# A nanobody at the helical face of a DUF3194 protein

The target is a DUF3194 domain-containing protein from a Thermoprotei archaeon, and the sequence here may be just one domain of it. The site is a mostly helical surface where charged side chains mix with leucines and tyrosines. The binder is a nanobody, with three binding loops called CDR1, CDR2 and CDR3.

Target sequence: MKARNIEEALRRVQEEVIAYITKLVPPEELLDVNVSLQFDQGVLDVDVEVRLHEASFRNPMPIARRAVEYAIKLFESLWGGGIEGSRALNSREESP

Starting nanobody: QVQLQESGGGLVQAGSSLRLACAATGSLSDIRLLGWYRQAPGKQRGMVAIIFADGDAAYADSVKGRFTISRDNAKNTVYLQMNSLKPEDTATYYCHADRVGFDIDIDENWDYWGQGTQVTVSS

The predicted pose of the binder on its target:
Amino acid sequence: MKARNIEEALRRVQEEVIAYITKLVPPEELLDVNVSLQFDQGVLDVDVEVRLHEASFRNPMPIARRAVEYAIKLFESLWGGGIEGSRALNSREESP
Amino acid sequence: QVQLQESGGGLVQAGSSLRLACAATGSLSDIRLLGWYRQAPGKQRGMVAIIFADGDAAYADSVKGRFTISRDNAKNTVYLQMNSLKPEDTATYYCHADRVGFDIDIDENWDYWGQGTQVTVSS
Repeated sequence: MKARNIEEALRRVQEEVIAYITKLVPPEELLDVNVSLQFDQGVLDVDVEVRLHEASFRNPMPIARRAVEYAIKLFESLWGGGIEGSRALNSREESP
Repeated sequence: QVQLQESGGGLVQAGSSLRLACAATGSLSDIRLLGWYRQAPGKQRGMVAIIFADGDAAYADSVKGRFTISRDNAKNTVYLQMNSLKPEDTATYYCHADRVGFDIDIDENWDYWGQGTQVTVSS
């Protein structure tokens, strides 16, 4: 059952993380959000990119970090134990 | 500010039902209700049920088919209907919400938890 549901769990987590980020940043400041998740051999790889409008005073790095932590917690809740100590944090500060 | 208040816990016999409620008050734009977690003595706090943004839900395997999470947006309340209770369901049940909002300090605590409501299931 878990093997058949892994793709659905990853997709659900991706959708929820995107929705979460859109609650943290005013829409006029948010240019783009990219969330990528892979789970292989007990290792969850999370890549979150948050791009903000150049007029934003917000730092995208803490937002991406929080989103990664949220993704890991949510995946652990949905999938259960067995996630080994890989918590890949890939966030990028970009300006247009 | 936001407050989460659980209710509905108690001492019941195995096979009984209980309905937990978690009411959110305050600035509701500052929260996103997630669901229910539980912690038994000597164990880690674990997910029981999560309700997603689209209204779909996920459940821990140990409660599937017995527990149902639901949300009443008009009352800003999330419920956990617990049927066919077993002694292993004995725990403190916590309501959980994420703190959201444009003006929050991302480096501070970004979760809200209720105080917990005790559910005790005797055989």

Numbering runs sequentially along each chain, without an antibody scheme. Every structure and binding outcome here is a computer prediction, and none is measured in the lab. Mutations are always in the nanobody, and each variant is built on, and compared with, the best design so far.

## CDR2 and CDR3 against the helices

What does Phe52Asp/Asp54Trp/Arg99Trp do? Phe52 rests against the target's Arg12, Glu16 and Leu78, Asp54 forms a salt bridge with Arg12, and Arg99 grazes Tyr20, Leu24 and Arg66.

Prediction: a large loss, with no reliable placement of the nanobody. Removing both a packed ring and a charge pair may be responsible, but the mutations cannot be judged separately.

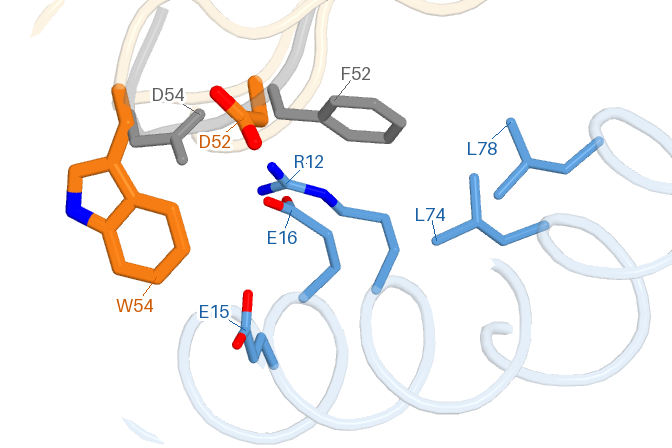
Phe52Asp and Asp54Trp overlaid on the earlier pose near target Arg12, Glu16 and Leu78, with old side chains gray, new ones orange and target residues blue. Dashes in these pictures mark polar contacts in a single prediction; the text goes by what most predictions agree on, which may be fewer bonds.

How does Gly101Ser/Ile106Val/Trp110Tyr fare? Gly101 makes a backbone hydrogen bond with target Lys23, Ile106 brushes Arg66, and Trp110 lies against Arg66 and Glu69.

Prediction: essentially no change. The nanobody shifts, and Tyr110 only skims target Lys73. New backbone hydrogen bonds, from Ser101 to Tyr20 and Arg66 and from Val106 to Arg66, may offset the lost packing.

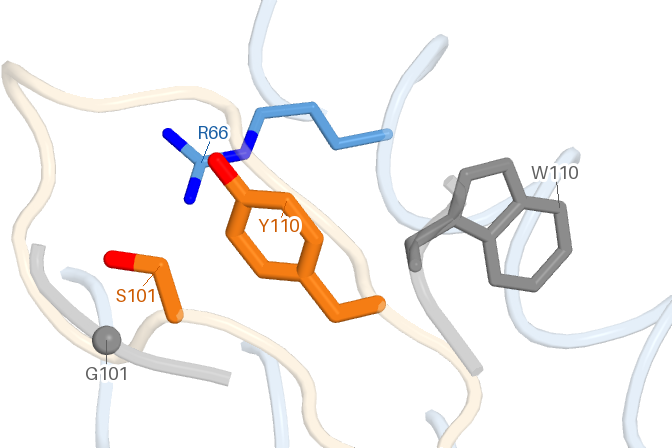
Gly101Ser and Trp110Tyr near target Arg66, with the old binder overlaid on the new pose.

What about Ala58Phe/Ile106Val/Asn109Asp? Ala58 scarcely reaches target Leu78, Ile106 brushes Arg66, and Asn109 has no lasting partner.

Prediction: this variant binds more tightly in the model, and all three mutations carry forward. In a shifted pose, Phe58 covers target Glu8, Ala9, Arg12 and Leu78, while the nanobody's Asp98 pairs with Lys73. The ring plausibly fills space that alanine leaves empty, though its contribution is not isolated.

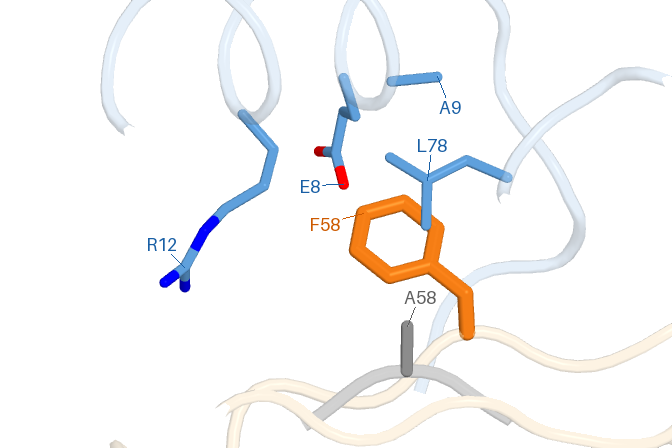
Ala58Phe beside target Glu8, Ala9, Arg12 and Leu78.

What does one added hydroxyl do in Phe52Tyr? The original ring sits against target Arg12, Glu16 and Leu78.

Prediction: the calculation strongly disfavors it and finds no dependable pose. The site may lack room for the hydroxyl, or bury it without a hydrogen-bond partner.

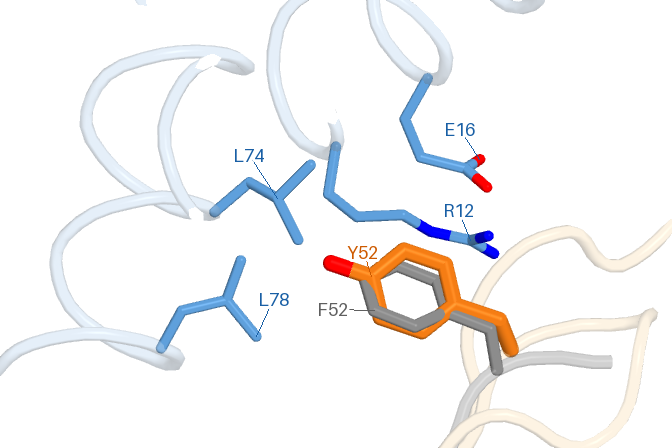
Phe52Tyr with target Arg12, Glu16, Leu74 and Leu78.

## Around the Arg12 and Lys23 patches

How does Asp56Tyr/Phe58Asp/Phe102Asp compare? Asp56 pairs with target Arg12, Phe58 covers the patch from Glu8 to Leu78, and Phe102 leans on Tyr20, Lys23 and Leu24.

Prediction: the modelled interaction gets weaker. Tyr56 hydrogen-bonds to target Glu8 and packs against Arg12, and Asp102 pairs with Lys23, but Asp58 hardly reaches Leu78. The new contacts apparently do not repay the lost packing and Arg12 salt bridge.

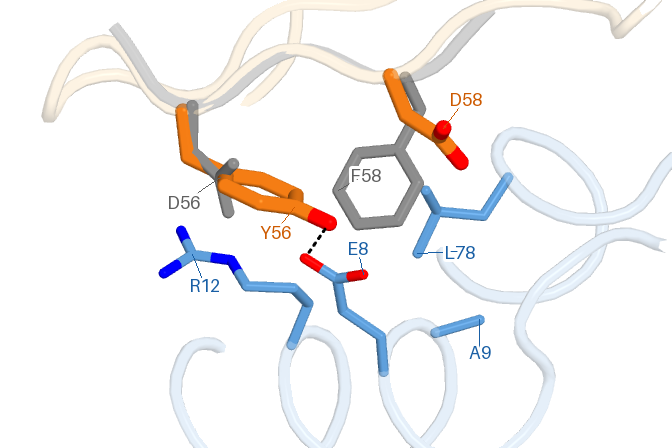
Phe58Asp and Asp56Tyr near target Glu8, Ala9, Arg12 and Leu78.

What happens with Phe102Val alone, which replaces the ring lying on target Tyr20, Lys23 and Leu24?

Prediction: binding holds about level. Val102 keeps only the Lys23 contact, and the nanobody's Asp30 gains a salt bridge to that lysine. The ring seems dispensable.

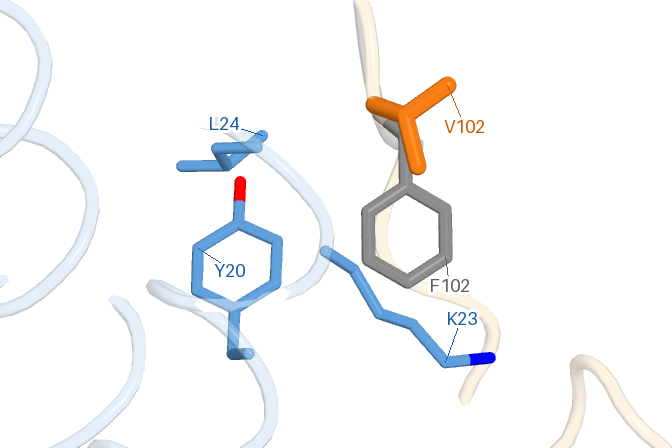
Phe102Val beside target Tyr20, Lys23 and Leu24.

Where does Leu33Val/Phe52His/Trp110Lys lead? Leu33 grazes target Leu74 and Ser77, Phe52 meets Arg12, Glu16 and Leu78, and Trp110 spans Arg66, Glu69, Tyr70 and Lys73.

Prediction: much weaker binding, with no trustworthy pose. Histidine is more polar than phenylalanine, and Lys110 could bring positive charge near the target's Arg66 and Lys73. Either might contribute.

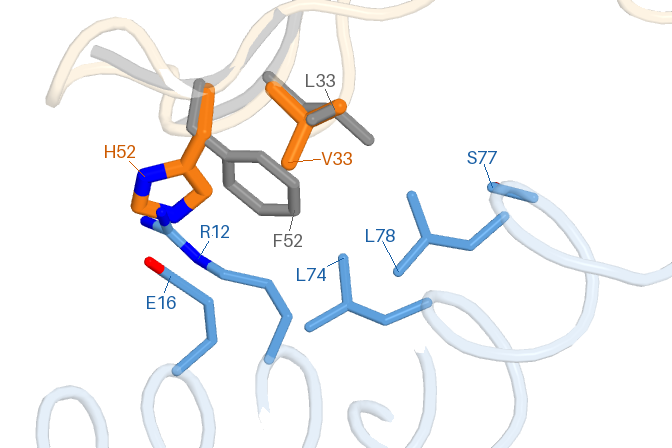
Phe52His and Leu33Val overlaid on the earlier pose near target Arg12, Glu16, Leu74, Ser77 and Leu78.

What comes of Arg32Tyr/Phe58Glu? Arg32 pairs with target Glu16 but sits near the like-charged Lys23, while Phe58 covers Glu8, Ala9, Arg12 and Leu78.

Prediction: neither gain nor loss. The pose shifts, Tyr32 hydrogen-bonds to Glu16 and packs against Tyr20 and Lys23, and Glu58 retains only Leu78. Relief of the charge repulsion may balance the reduced packing at 58.

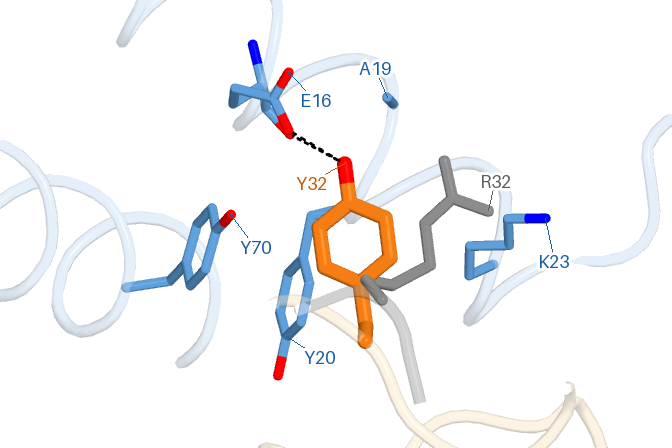
Arg32Tyr near target Glu16, Tyr20, Lys23 and Tyr70, with the old binder overlaid on the new pose.

## The edges of the interface

What does Tyr59Arg change? Tyr59 touches Met1, at the very start of the target chain.

Prediction: very little. Arg59 also rests against Met1, suggesting that this peripheral contact does not need a ring.

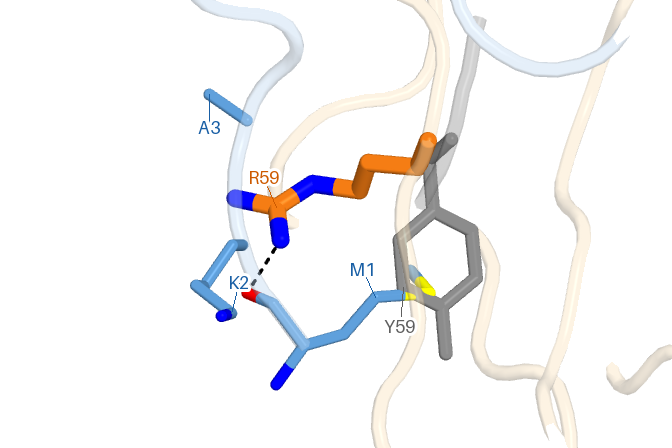
Tyr59Arg next to target Met1, Lys2 and Ala3.

And Asp56Tyr/Phe58Ile/Tyr59His? These positions supply a salt bridge to target Arg12, the ring over the Leu78 patch, and the Met1 contact.

Prediction: the calculation disfavors this variant. Tyr56 packs against Arg12 without pairing charges, Ile58 keeps only Leu78, and His59 has no stable partner. Both variants containing Asp56Tyr lose ground, but both also remove Phe58, so the cause stays ambiguous.

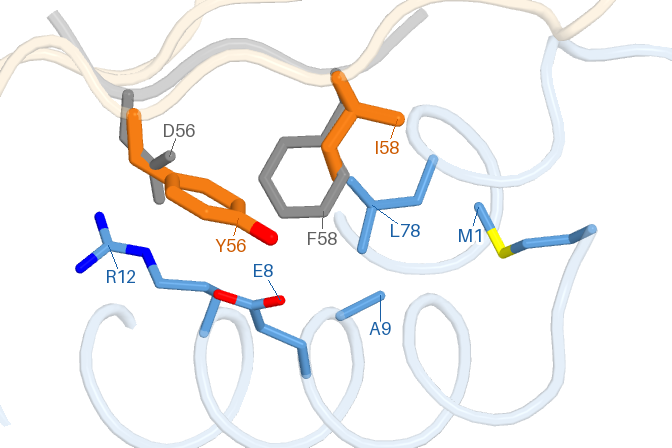
Phe58Ile and Asp56Tyr near target Met1, Glu8, Arg12 and Leu78.

What is the effect of Ile104Glu? In CDR3, Ile104 nestles among the target's Leu24, Pro62, Ile63 and Arg66.

Prediction: a loss. Glu104 makes only glancing contact with Leu24 and Pro62. Despite the nearby arginine, this largely nonpolar patch probably suits a hydrocarbon side chain better than a carboxylate, which is costly to strip of water.

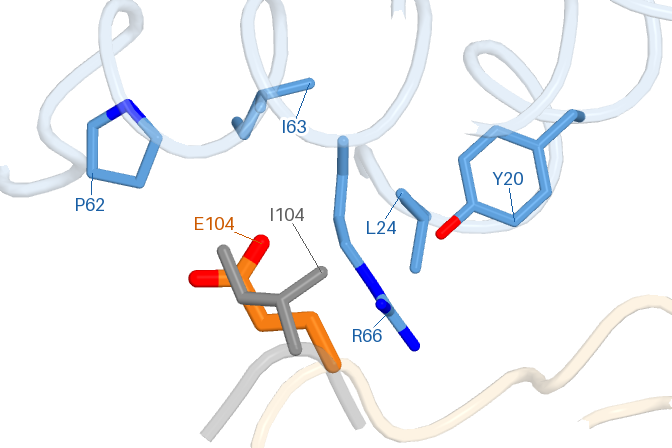
Ile104Glu among target Leu24, Pro62, Ile63 and Arg66.

How do Tyr59Asp/Phe102Val behave together? Tyr59 touches target Met1, and Phe102 lies on Tyr20, Lys23 and Leu24.

Prediction: binding is roughly unchanged. Asp59 stays against Met1 and Val102 against Lys23. Position 59 has now accepted either charge, consistent with an exposed spot on the rim.

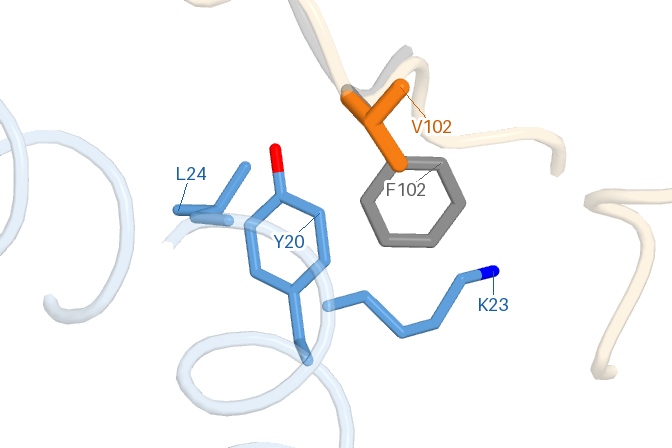
Phe102Val with target Tyr20, Lys23 and Leu24.

## The Tyr70 to Leu78 stretch

What follows from Leu33Tyr/Phe102Ala? Leu33 only brushes target Leu74 and Ser77, while Phe102 contacts Tyr20, Lys23 and Leu24.

Prediction: the modelled interaction gets stronger, and both mutations are kept. Tyr33 packs against Leu74 and hydrogen-bonds to Lys73, Ala102 still touches Lys23, and the nanobody's Asp30 pairs with that lysine. Since shrinking position 102 to valine is neutral, tyrosine's longer reach is the likelier cause, though it is not tested alone.

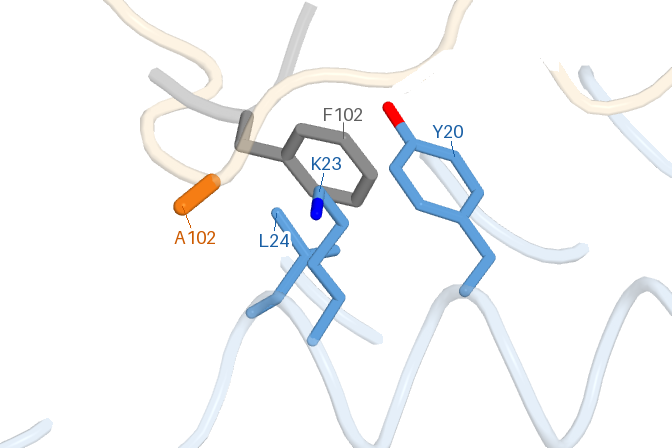
Phe102Ala beside target Tyr20, Lys23 and Leu24.

How does Phe52Trp/Gly101Ile/Asp109Val do? Phe52 sits against target Arg12, Glu16 and Leu78, Gly101 skims Tyr20, Lys23 and Leu24, and Asp109 grazes Arg66.

Prediction: it binds far more weakly in the model. The pose moves, Trp52 loses Glu16, Ile101 makes only slight contacts, and Val109 has no consistent partner. The nanobody's Tyr33 also leaves target Lys73 and Leu74. Extra bulk at 52 or 101 may push the nanobody out of position.

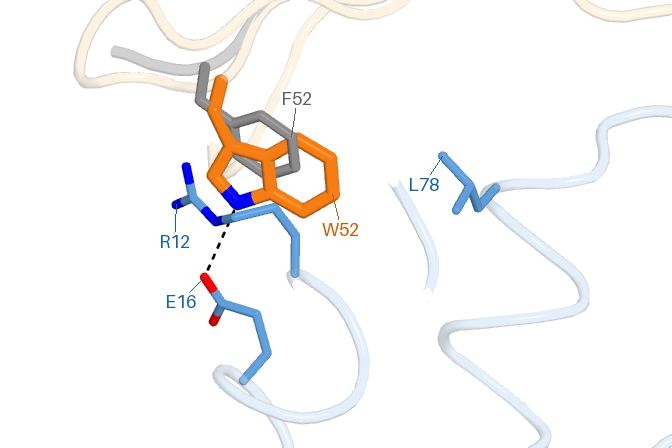
Phe52Trp near target Arg12, Glu16 and Leu78, with the old binder overlaid on the new pose.

What about Phe58Ile/His96Tyr/Asp98Glu? Phe58 covers the target's Leu78 patch, His96 brushes Lys73, and Asp98 both hydrogen-bonds and packs with Tyr70 while pairing with Lys73.

Prediction: a steep loss. Ile58 keeps Arg12 and Leu78 but loses Glu8 and Ala9, Tyr96 remains marginal, and Glu98 merely packs against Lys73. The nanobody's Phe52 also loses Leu78. Thinner packing, plus an acid that keeps its charge but loses its partners, may explain the drop.

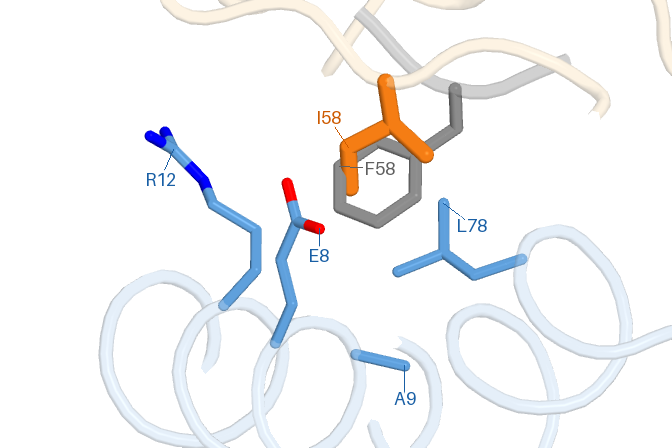
Phe58Ile against target Glu8, Ala9, Arg12 and Leu78.

What does Asp98Val do by itself? It replaces the acid that hydrogen-bonds to target Tyr70 and forms a salt bridge with Lys73.

Prediction: the calculation favors it, and it joins the best design so far. Val98 hardly touches Lys73, but the nanobody's Arg32 and Tyr33 now pack against Tyr70. The contacts do not fully explain the gain. Perhaps burying an acid here costs more than its bonds return.

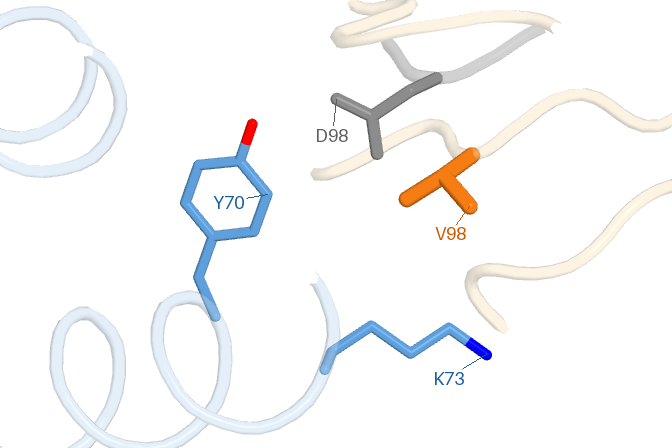
Asp98Val near target Tyr70 and Lys73.

## The loops near Tyr20 and the target's N-terminus

How does Ser29Asp/Gly101Ser compare? Ser29 grazes target Lys23, and Gly101 makes a backbone hydrogen bond to Tyr20.

Prediction: about the same. Asp29 adds a backbone hydrogen bond to Lys23, and Ser101 preserves the one to Tyr20. Neither new side chain appears to add much.

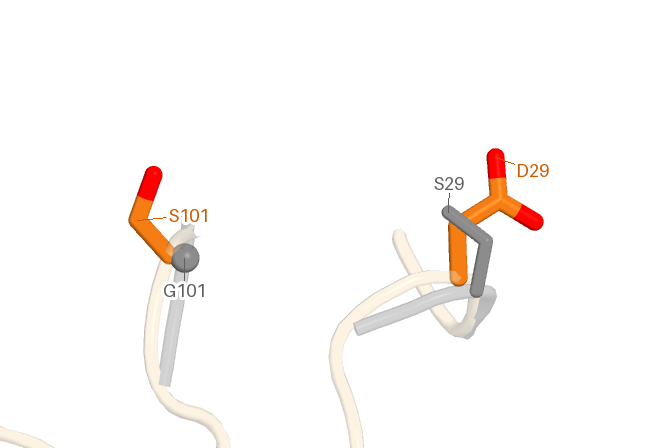
Gly101Ser and Ser29Asp, with no target residue close enough to be drawn.

What results from Tyr59Glu/Gly101Ala/Asp111Ser? Tyr59 now just brushes target Ala3, Gly101 bonds to Tyr20, and Asp111 forms a salt bridge with Lys73.

Prediction: the modelled interaction weakens sharply. Glu59 remains marginal, Ala101 makes backbone hydrogen bonds to Tyr20 and Arg66, and Ser111 keeps only a hydrogen bond to Lys73. Positions 59 and 101 tolerate similar changes in other variants, so the lost salt bridge is the main suspect, though unproven.

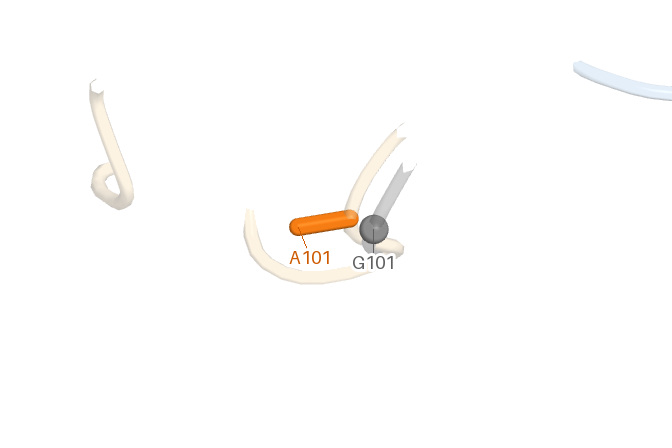
Gly101Ala, with no target residue close enough to be drawn.

What does Ser29Thr/Tyr59Arg bring? The old residues lightly touch target Lys23 and Ala3, respectively.

Prediction: no appreciable difference. Thr29 stays marginal, while Arg59 packs against Met1 and makes a backbone hydrogen bond with Lys2. Contacts with a possibly mobile chain end seem to be worth little.

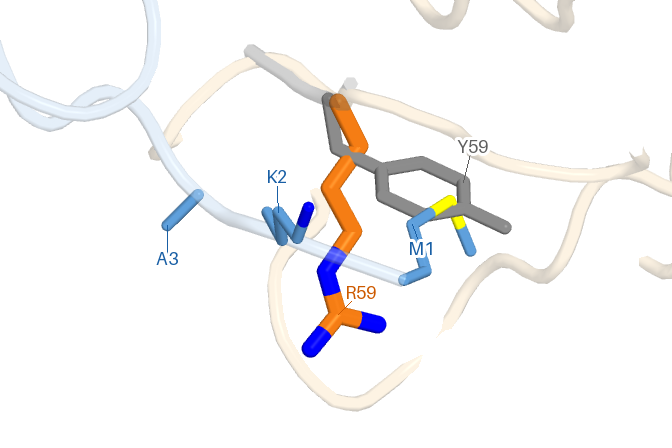
Tyr59Arg beside target Met1, Lys2 and Ala3.

## What this target wants

The best design overall carries Leu33Tyr/Ala58Phe/Asp98Val/Phe102Ala/Ile106Val/Asn109Asp. It is predicted to bind much more tightly than the starting nanobody, with a confidently modelled interface.

Final nanobody: QVQLQESGGGLVQAGSSLRLACAATGSLSDIRYLGWYRQAPGKQRGMVAIIFADGDAFYADSVKGRFTISRDNAKNTVYLQMNSLKPEDTATYYCHAVRVGADIDVDEDWDYWGQGTQVTVSS

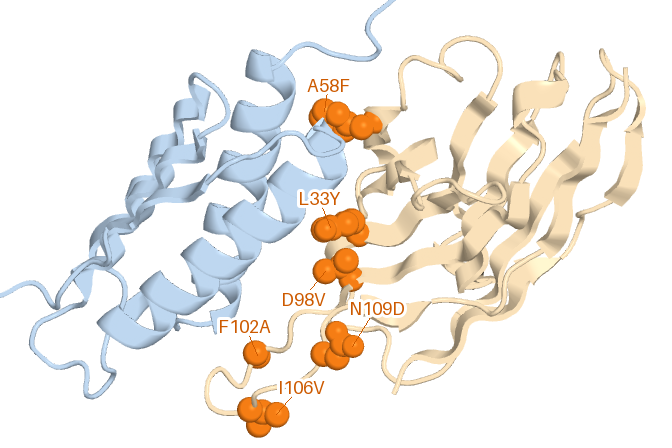
The final complex, with the target pale blue, the binder pale orange and the side chains that differ from the start shown as orange spheres.

The predictions favor nonpolar packing flanked by charge pairs. The nanobody's Phe52 and Phe58 cover target Arg12 and Leu78, Tyr33 lies along Tyr70, Leu74 and Ser77, Ile104 fills the patch at Leu24, Pro62 and Ile63, and Trp110 spans Arg66 to Lys73. Position 98 does better with valine than aspartate.

The favored design also keeps salt bridges from its Asp54 and Asp56 to target Arg12, Asp30 to Lys23, Arg32 to Glu16, and Asp111 to Lys73, although none is tested alone. Positions 29, 59 and 102 appear to leave room for choice.

The calculations argue most firmly against replacing Phe52, where even tyrosine brings a large predicted loss, and they also disfavor an acid at 104. With less certainty, they advise against giving up Phe58, Asp56 or Asp111, or placing a bulky side chain at 101.